User: What is the target, and where does the binder sit?

The target sequence: MGYVYVEGRDGLRKLIRNDARVDASLGPTYREELLKPFGEVKSLFVGNDVTKARWGYKPSWSKELIFCTRIETAFEKPFWKKMIQTSRCLIPVKYFIEFHYDQYGKSPWKIHWKNTPIFFLGGIYSKESENNWFSVVTQGANGTMKEVHNGGDNPGRQPVIIRPENVEAWLDGSNIAEKDVLKTASFYGSEEIIAGPEKEPEPTLF

The starting minibinder, 78 residues long: MSSSLSGEEAKRLAEQRAEMKKVAFLIMQDFARRGVSIEDIAEIIQVVMKRLPKKLMSEEEIRKLAEEVLEKILKAKQ

In silico complex, binder last:
């Protein structure tokens, strides 16, 4: 997959049906929604602050939404360079979706961190516009994710995940050197994540 | 002799703040297991993180603050 998200409205509808059902025991106002490209969050971590931002940017000269940034070239591309140097952010998530391809077609797979309900995707954001937006930073997939993300436009990619011990350095906008930034975006292995297919919900899903 | 903040004092303060941030991360996990939404958790953590530069807090104090903020959020939604 060239992007970290649920593909299309039909795929999103399946996942929302599973995730949008709120167990009343979780609280009277609990609501969870699957973040999709061009969706808005209120939970973007920037420095010591939390802010609203939209996932992606739609330039007036293009029909294509821009919402992922390859870390391997971010310091070289003029569009990304200042953002990756000074404007890193964190997106707290419970899981992310990647599509897996097999002999029956593509299917959504959920990927989450072992034993940690919330983890941080690494991102970059624009704070200079009236329309705050962010992009998810990606890296080459390894381990489990290399097998899961096996098709689509940009196979073999995974989102950067920022471990708790690296959060401060990742968010520090004065830490602009590429080598220092890359240290905070280390790879993660099969032993750290759980990946599995999204199953069709039963009519009486508990 | 120097009147500036010593390197030892700055290092110890940074270590204490790092420890408080670890506590905040654990609180995020606890609240998520209790079904609190990511957006509400982020709001709670914002309050905690804004307090940390101004006052060193024990783990118990941080947890108490987070629970108080959660209670206020839930009341505001009723």

Advisor: The target is an SOS response-associated peptidase from Leptospira. Two binder helices cover its hydrophobic strand residues F45, V50 and F120 and its N115 to I118 loop, with target charges such as K42, D49 and E168 nearby. All structures and outcomes here are computed predictions, not measurements. Each variant is compared with the baseline, the best design so far, and its swaps carry forward only if it does better.

User: Binder R34 has no steady contact, while E39 rests against target K42. Suppose R34E and E39S were present. Would this be a poorer binder?

Advisor: Yes, a much poorer one is predicted, with no reliable placement on the target. That leaves no contacts to show which swap matters.

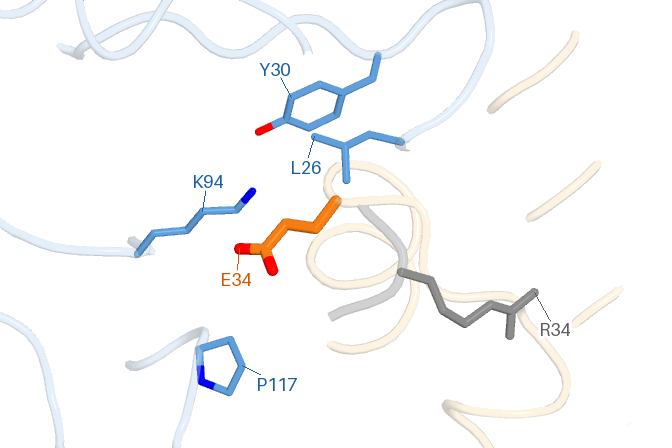
R34E overlaid on the earlier pose, with the old side chain gray, the new one orange, and target L26, Y30, K94 and P117 blue. Each close-up shows one of several predicted models, with close polar atoms joined by dashes; a bond that most other predictions lack is treated as absent in the text.

User: Binder K21 forms a salt bridge with target E168, and P53 has no lasting partner. What are K21L and P53M likely to do to binding?

Advisor: Likely enhance it, so both enter the baseline. The binder shifts: L21 meets target V167, and M53 grazes target N48 and E168. Binder R17 takes over the salt bridge, while K22 reaches target E165. Adding hydrophobic contact while keeping a charge pair may explain the gain, though neither swap can be credited alone.

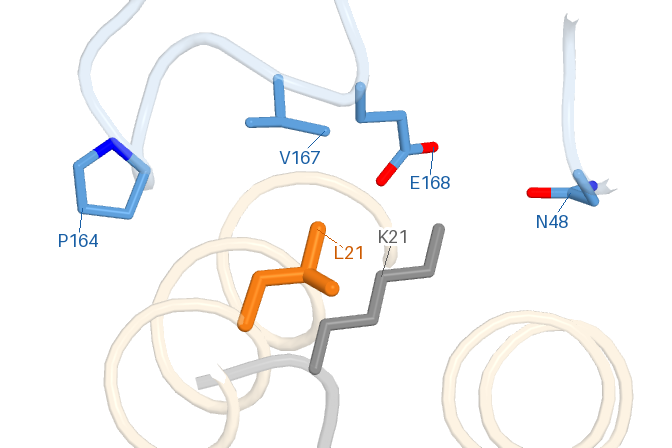
K21L with target N48, P164, V167 and E168.

User: In helix 1, binder R17 now pairs with target E168, and Q29 hydrogen-bonds to the target's I118 backbone. What's the likely effect of R17E with Q29S?

Advisor: Likely a large loss in binding, with no dependable pose. Glutamate may repel target E168, and serine may be too short for the hydrogen bond.

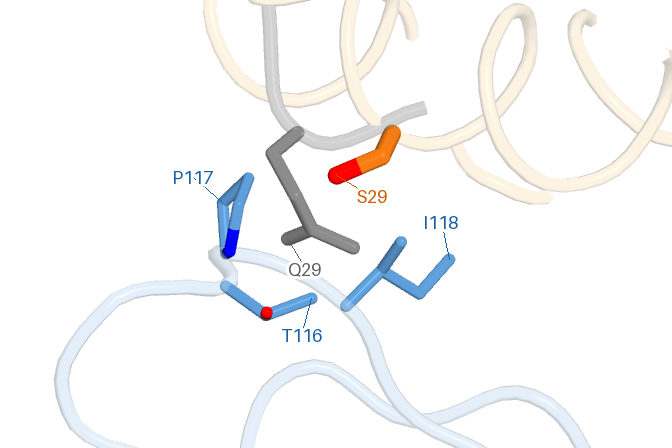
Q29S with target T116, P117 and I118.

User: Binder L21 touches target V167, and A32 lies against target P117 and I118. Would L21D with A32G make a poorer binder?

Advisor: Yes, a far poorer one is expected, and its position is uncertain. Both swaps plausibly remove hydrophobic contact, and glycine may also loosen helix 1.

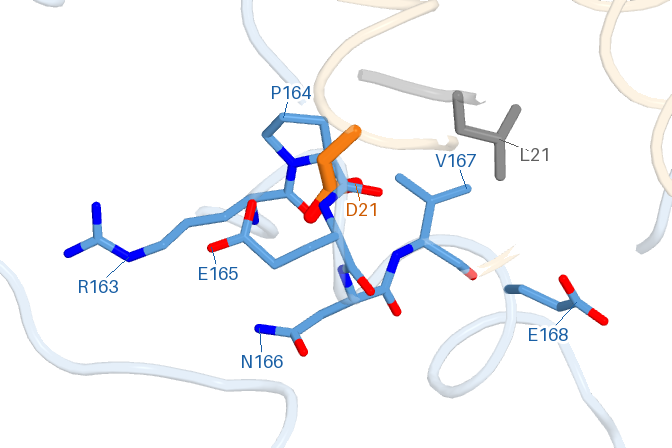
L21D overlaid on the earlier pose, beside target R163 through E168.

User: Binder loop residue V36 has no stable contact, while K50 touches target N48 and pairs with D49. What are V36A and K50R likely to do to binding?

Advisor: Likely diminish it greatly. The pose moves, binder A36 brushes target E7, L26 and K94, and R50 keeps the salt bridge. These contacts don't explain so large a loss.

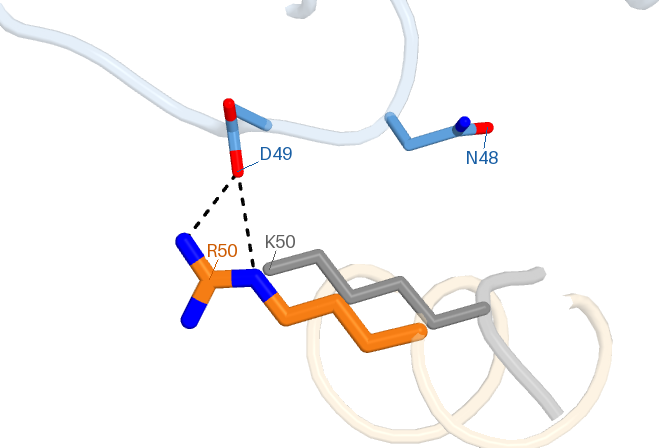
K50R with target N48 and D49.

User: What's the likely effect of R17F, which replaces the binder's partner for target E168?

Advisor: Likely a loss in binding. The ring settles on target N48, and binder L21 and K22 lose target V167 and E165. The salt bridge may anchor this stretch of helix.

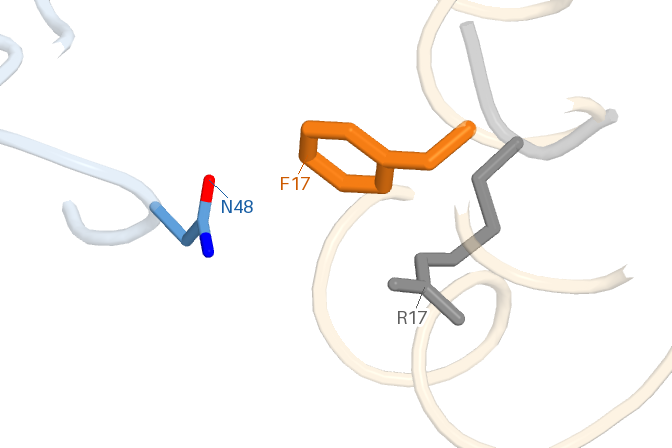
R17F beside target N48, with the old binder overlaid on the new pose.

User: In helix 2, binder Q46 touches target D49 and V50 and hydrogen-bonds to the latter's backbone. Suppose Q46S were present. Would binding be poorer?

Advisor: No, it is predicted to be about as good, and the baseline stays. Serine bonds to the target's N48 backbone instead, which may compensate.

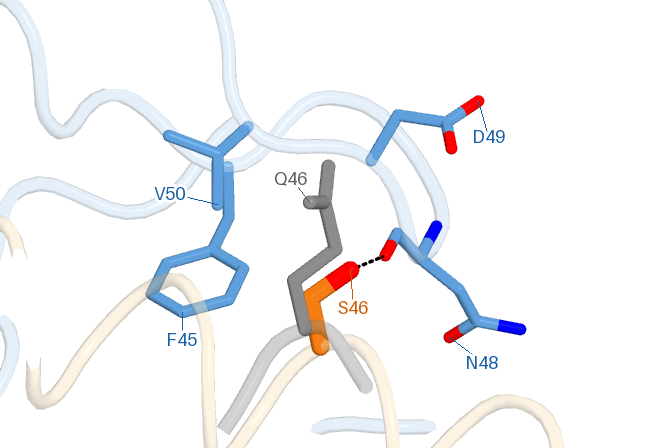
Q46S with target F45, N48, D49 and V50.

User: Binder M28 covers target I118 and F120, and A42 sits against target S43, F45 and V50. What are M28S and A42V likely to do to binding?

Advisor: Likely diminish it sharply. Binder S28 makes no steady contact, V42 adds target P92, and Q46 loses its backbone bond. Lost methionine packing, crowding by valine, or both could be responsible.

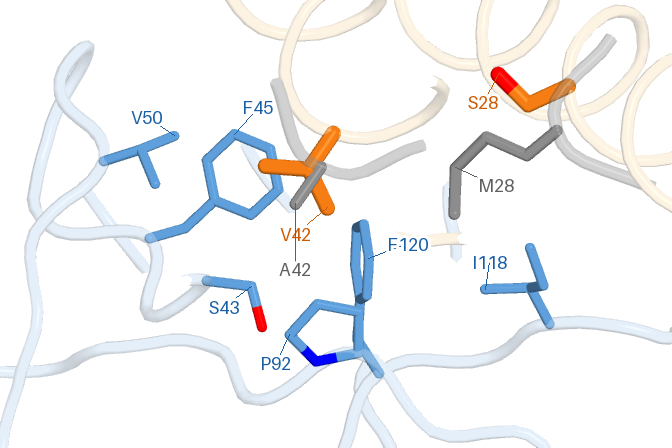
A42V and M28S with target S43, F45, V50, P92, I118 and F120.

User: Binder Q29 and Q46 bond to the target backbone at I118 and V50. What's the likely effect of Q29N with Q46S?

Advisor: Likely a loss in binding. Binder N29 keeps glutamine's contacts and S46 bonds to target N48, but binder F25 leaves target T116. Since Q46S alone changes little, suspicion falls on Q29N.

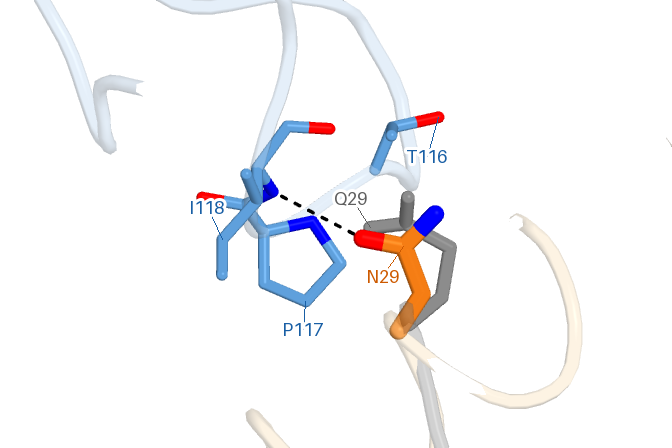
Q29N in the double variant, with target T116, P117 and I118.

User: Binder Q29 also leans on target T116 and P117. Would Q29N alone make a poorer binder?

Advisor: Yes, a poorer one is predicted. The local contacts survive, but binder L21 loses target V167, and Q46 trades its bond to target V50 for one to D49. The shorter amide may pull the binder out of position.

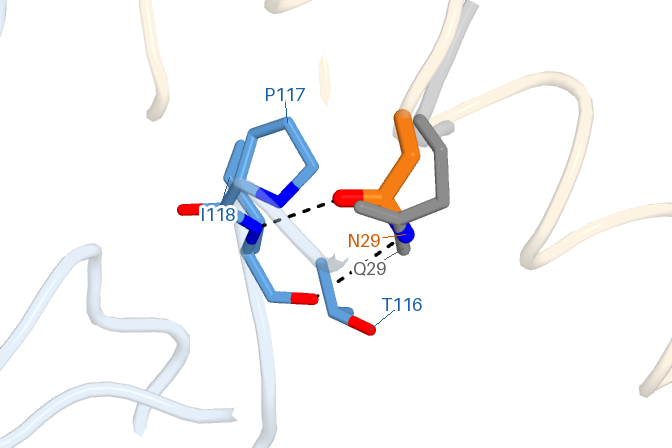
Q29N alone, with target T116, P117 and I118.

User: Binder E39, in helix 2, touches target K42. What's E39S alone likely to do to binding?

Advisor: Likely diminish it greatly. Serine finds no steady partner, and binder L21 and Q29 lose target V167 and T116. A long acidic side chain probably suits the lysine, and this swap could account for the earlier loss alongside R34E.

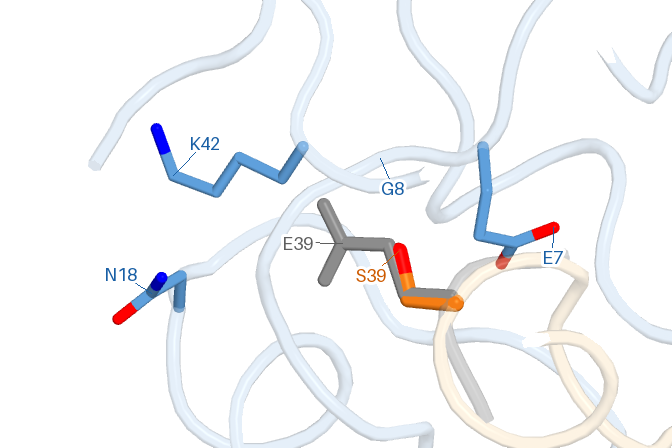
E39S with target E7, G8, N18 and K42.

User: Binder R17 pairs with target E168, while G35 in the binder's loop has no regular contact. What's the likely effect of R17N with G35N?

Advisor: Likely a large loss in binding. Binder N35 reaches target L26, but N17 has no partner, and L21 and K22 lose the same contacts as with R17F. That points to the missing salt bridge, though replacing a loop glycine may also hurt.

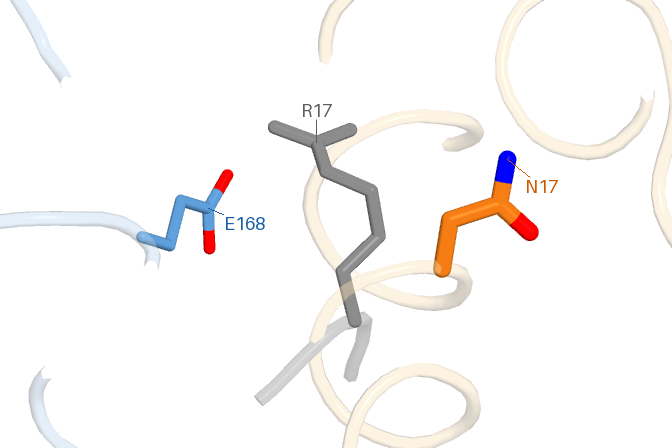
R17N with target E168.

User: Suppose Q29A were present, removing the binder's amide bonded to target I118. Would binding be poorer?

Advisor: Yes, far poorer in the prediction. Alanine keeps only target P117, and binder M28 loses target I118 and F120. Glutamine's hydrogen bond and reach seem to support the neighboring packing.

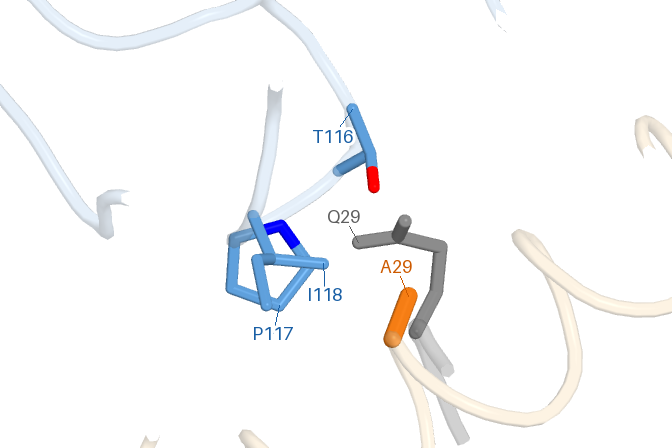
Q29A with target T116, P117 and I118.

User: Binder I38, in helix 2, nestles among target P92, V93, K94 and I118. What's I38T likely to do to binding?

Advisor: Likely diminish it severely. Threonine keeps only P92 of those, touches target M1 and hydrogen-bonds to target E32, while binder E39 ends up near the like-charged target E33. The patch apparently needs a larger, nonpolar side chain.

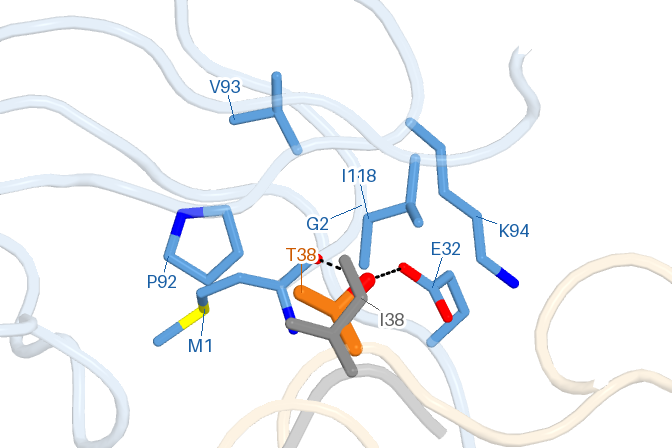
I38T with target M1, E32, P92, V93, K94 and I118.

User: Binder A42 points its methyl at target S43, F45 and V50. What's the likely effect of A42G?

Advisor: Likely a large loss in binding. Glycine only skims target S43 and V50. The methyl probably fills a small space and steadies helix 2.

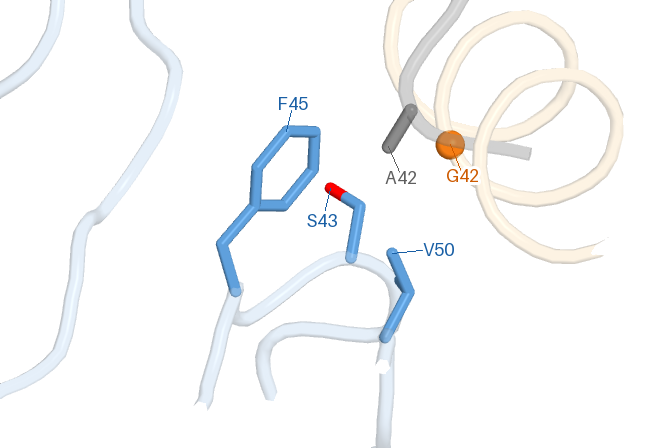
A42G with target S43, F45 and V50.

User: Binder I45 touches the target's F45. Suppose I45F were present. Would this be a poorer binder?

Advisor: No, a better one is predicted, and I45F joins the baseline. The new ring contacts both target F45 and F120, while binder M49 and M53 settle against target L171 and E168. Fuller coverage of the aromatic patch seems to outweigh binder M28 losing target I118 and Q46 losing its backbone bond.

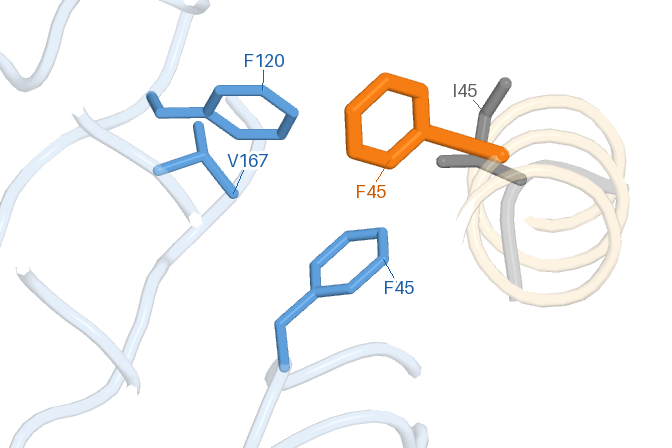
Binder I45F with target F45, F120 and V167.

User: Binder A32 lies against target P117 and I118. What's A32N likely to do to binding?

Advisor: Likely diminish it greatly, with no trustworthy pose. A larger, polar side chain probably fits badly against these nonpolar loop residues.

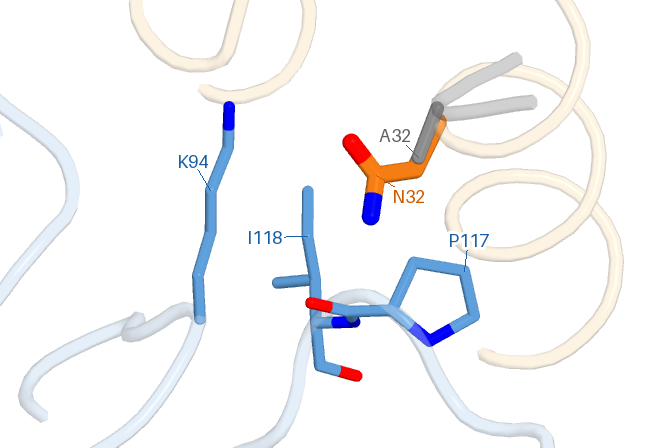
A32N overlaid on the earlier pose, beside target K94, P117 and I118.

User: Which design comes out best overall?

Advisor: The one carrying K21L, P53M and I45F. It is predicted to bind far better than the start, with a confidently modelled interface.

Its sequence: MSSSLSGEEAKRLAEQRAEMLKVAFLIMQDFARRGVSIEDIAEIFQVVMKRLMKKLMSEEEIRKLAEEVLEKILKAKQ

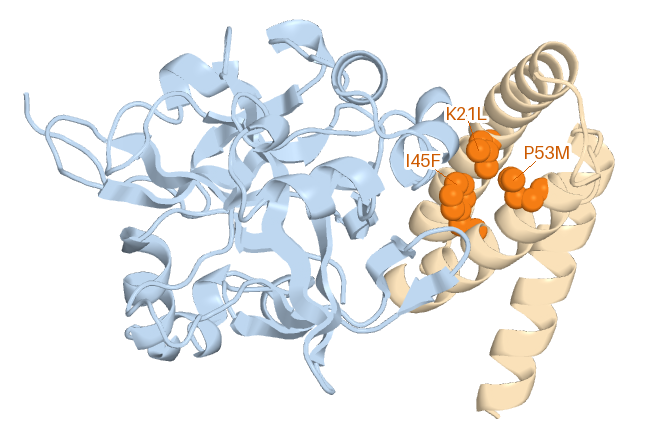
The whole final complex, with the target pale blue, the binder pale orange, and the K21L, P53M and I45F side chains as orange spheres.

User: What does this target want from a binder?

Advisor: The predictions favor a hydrophobic center: binder F25, M28, F45 and M49 over the target's F45 and F120 patch, and binder I38 against target P92, V93 and I118. Alanine suits the close approaches at binder positions 32 and 42. Binder L21 and M53 are favored as a pair, although L21 has no steady contact in the final complex.

Around that center, they favor long polar side chains: binder R17 for target E168, Q29 for the target's I118 backbone, and E39 for target K42. Binder K50 pairs with target D49, and binder position 46 tolerates serine. They disfavor shortening binder Q29 or E39, giving up the R17 salt bridge, and putting glycine or polar side chains where the helices meet nonpolar target surface.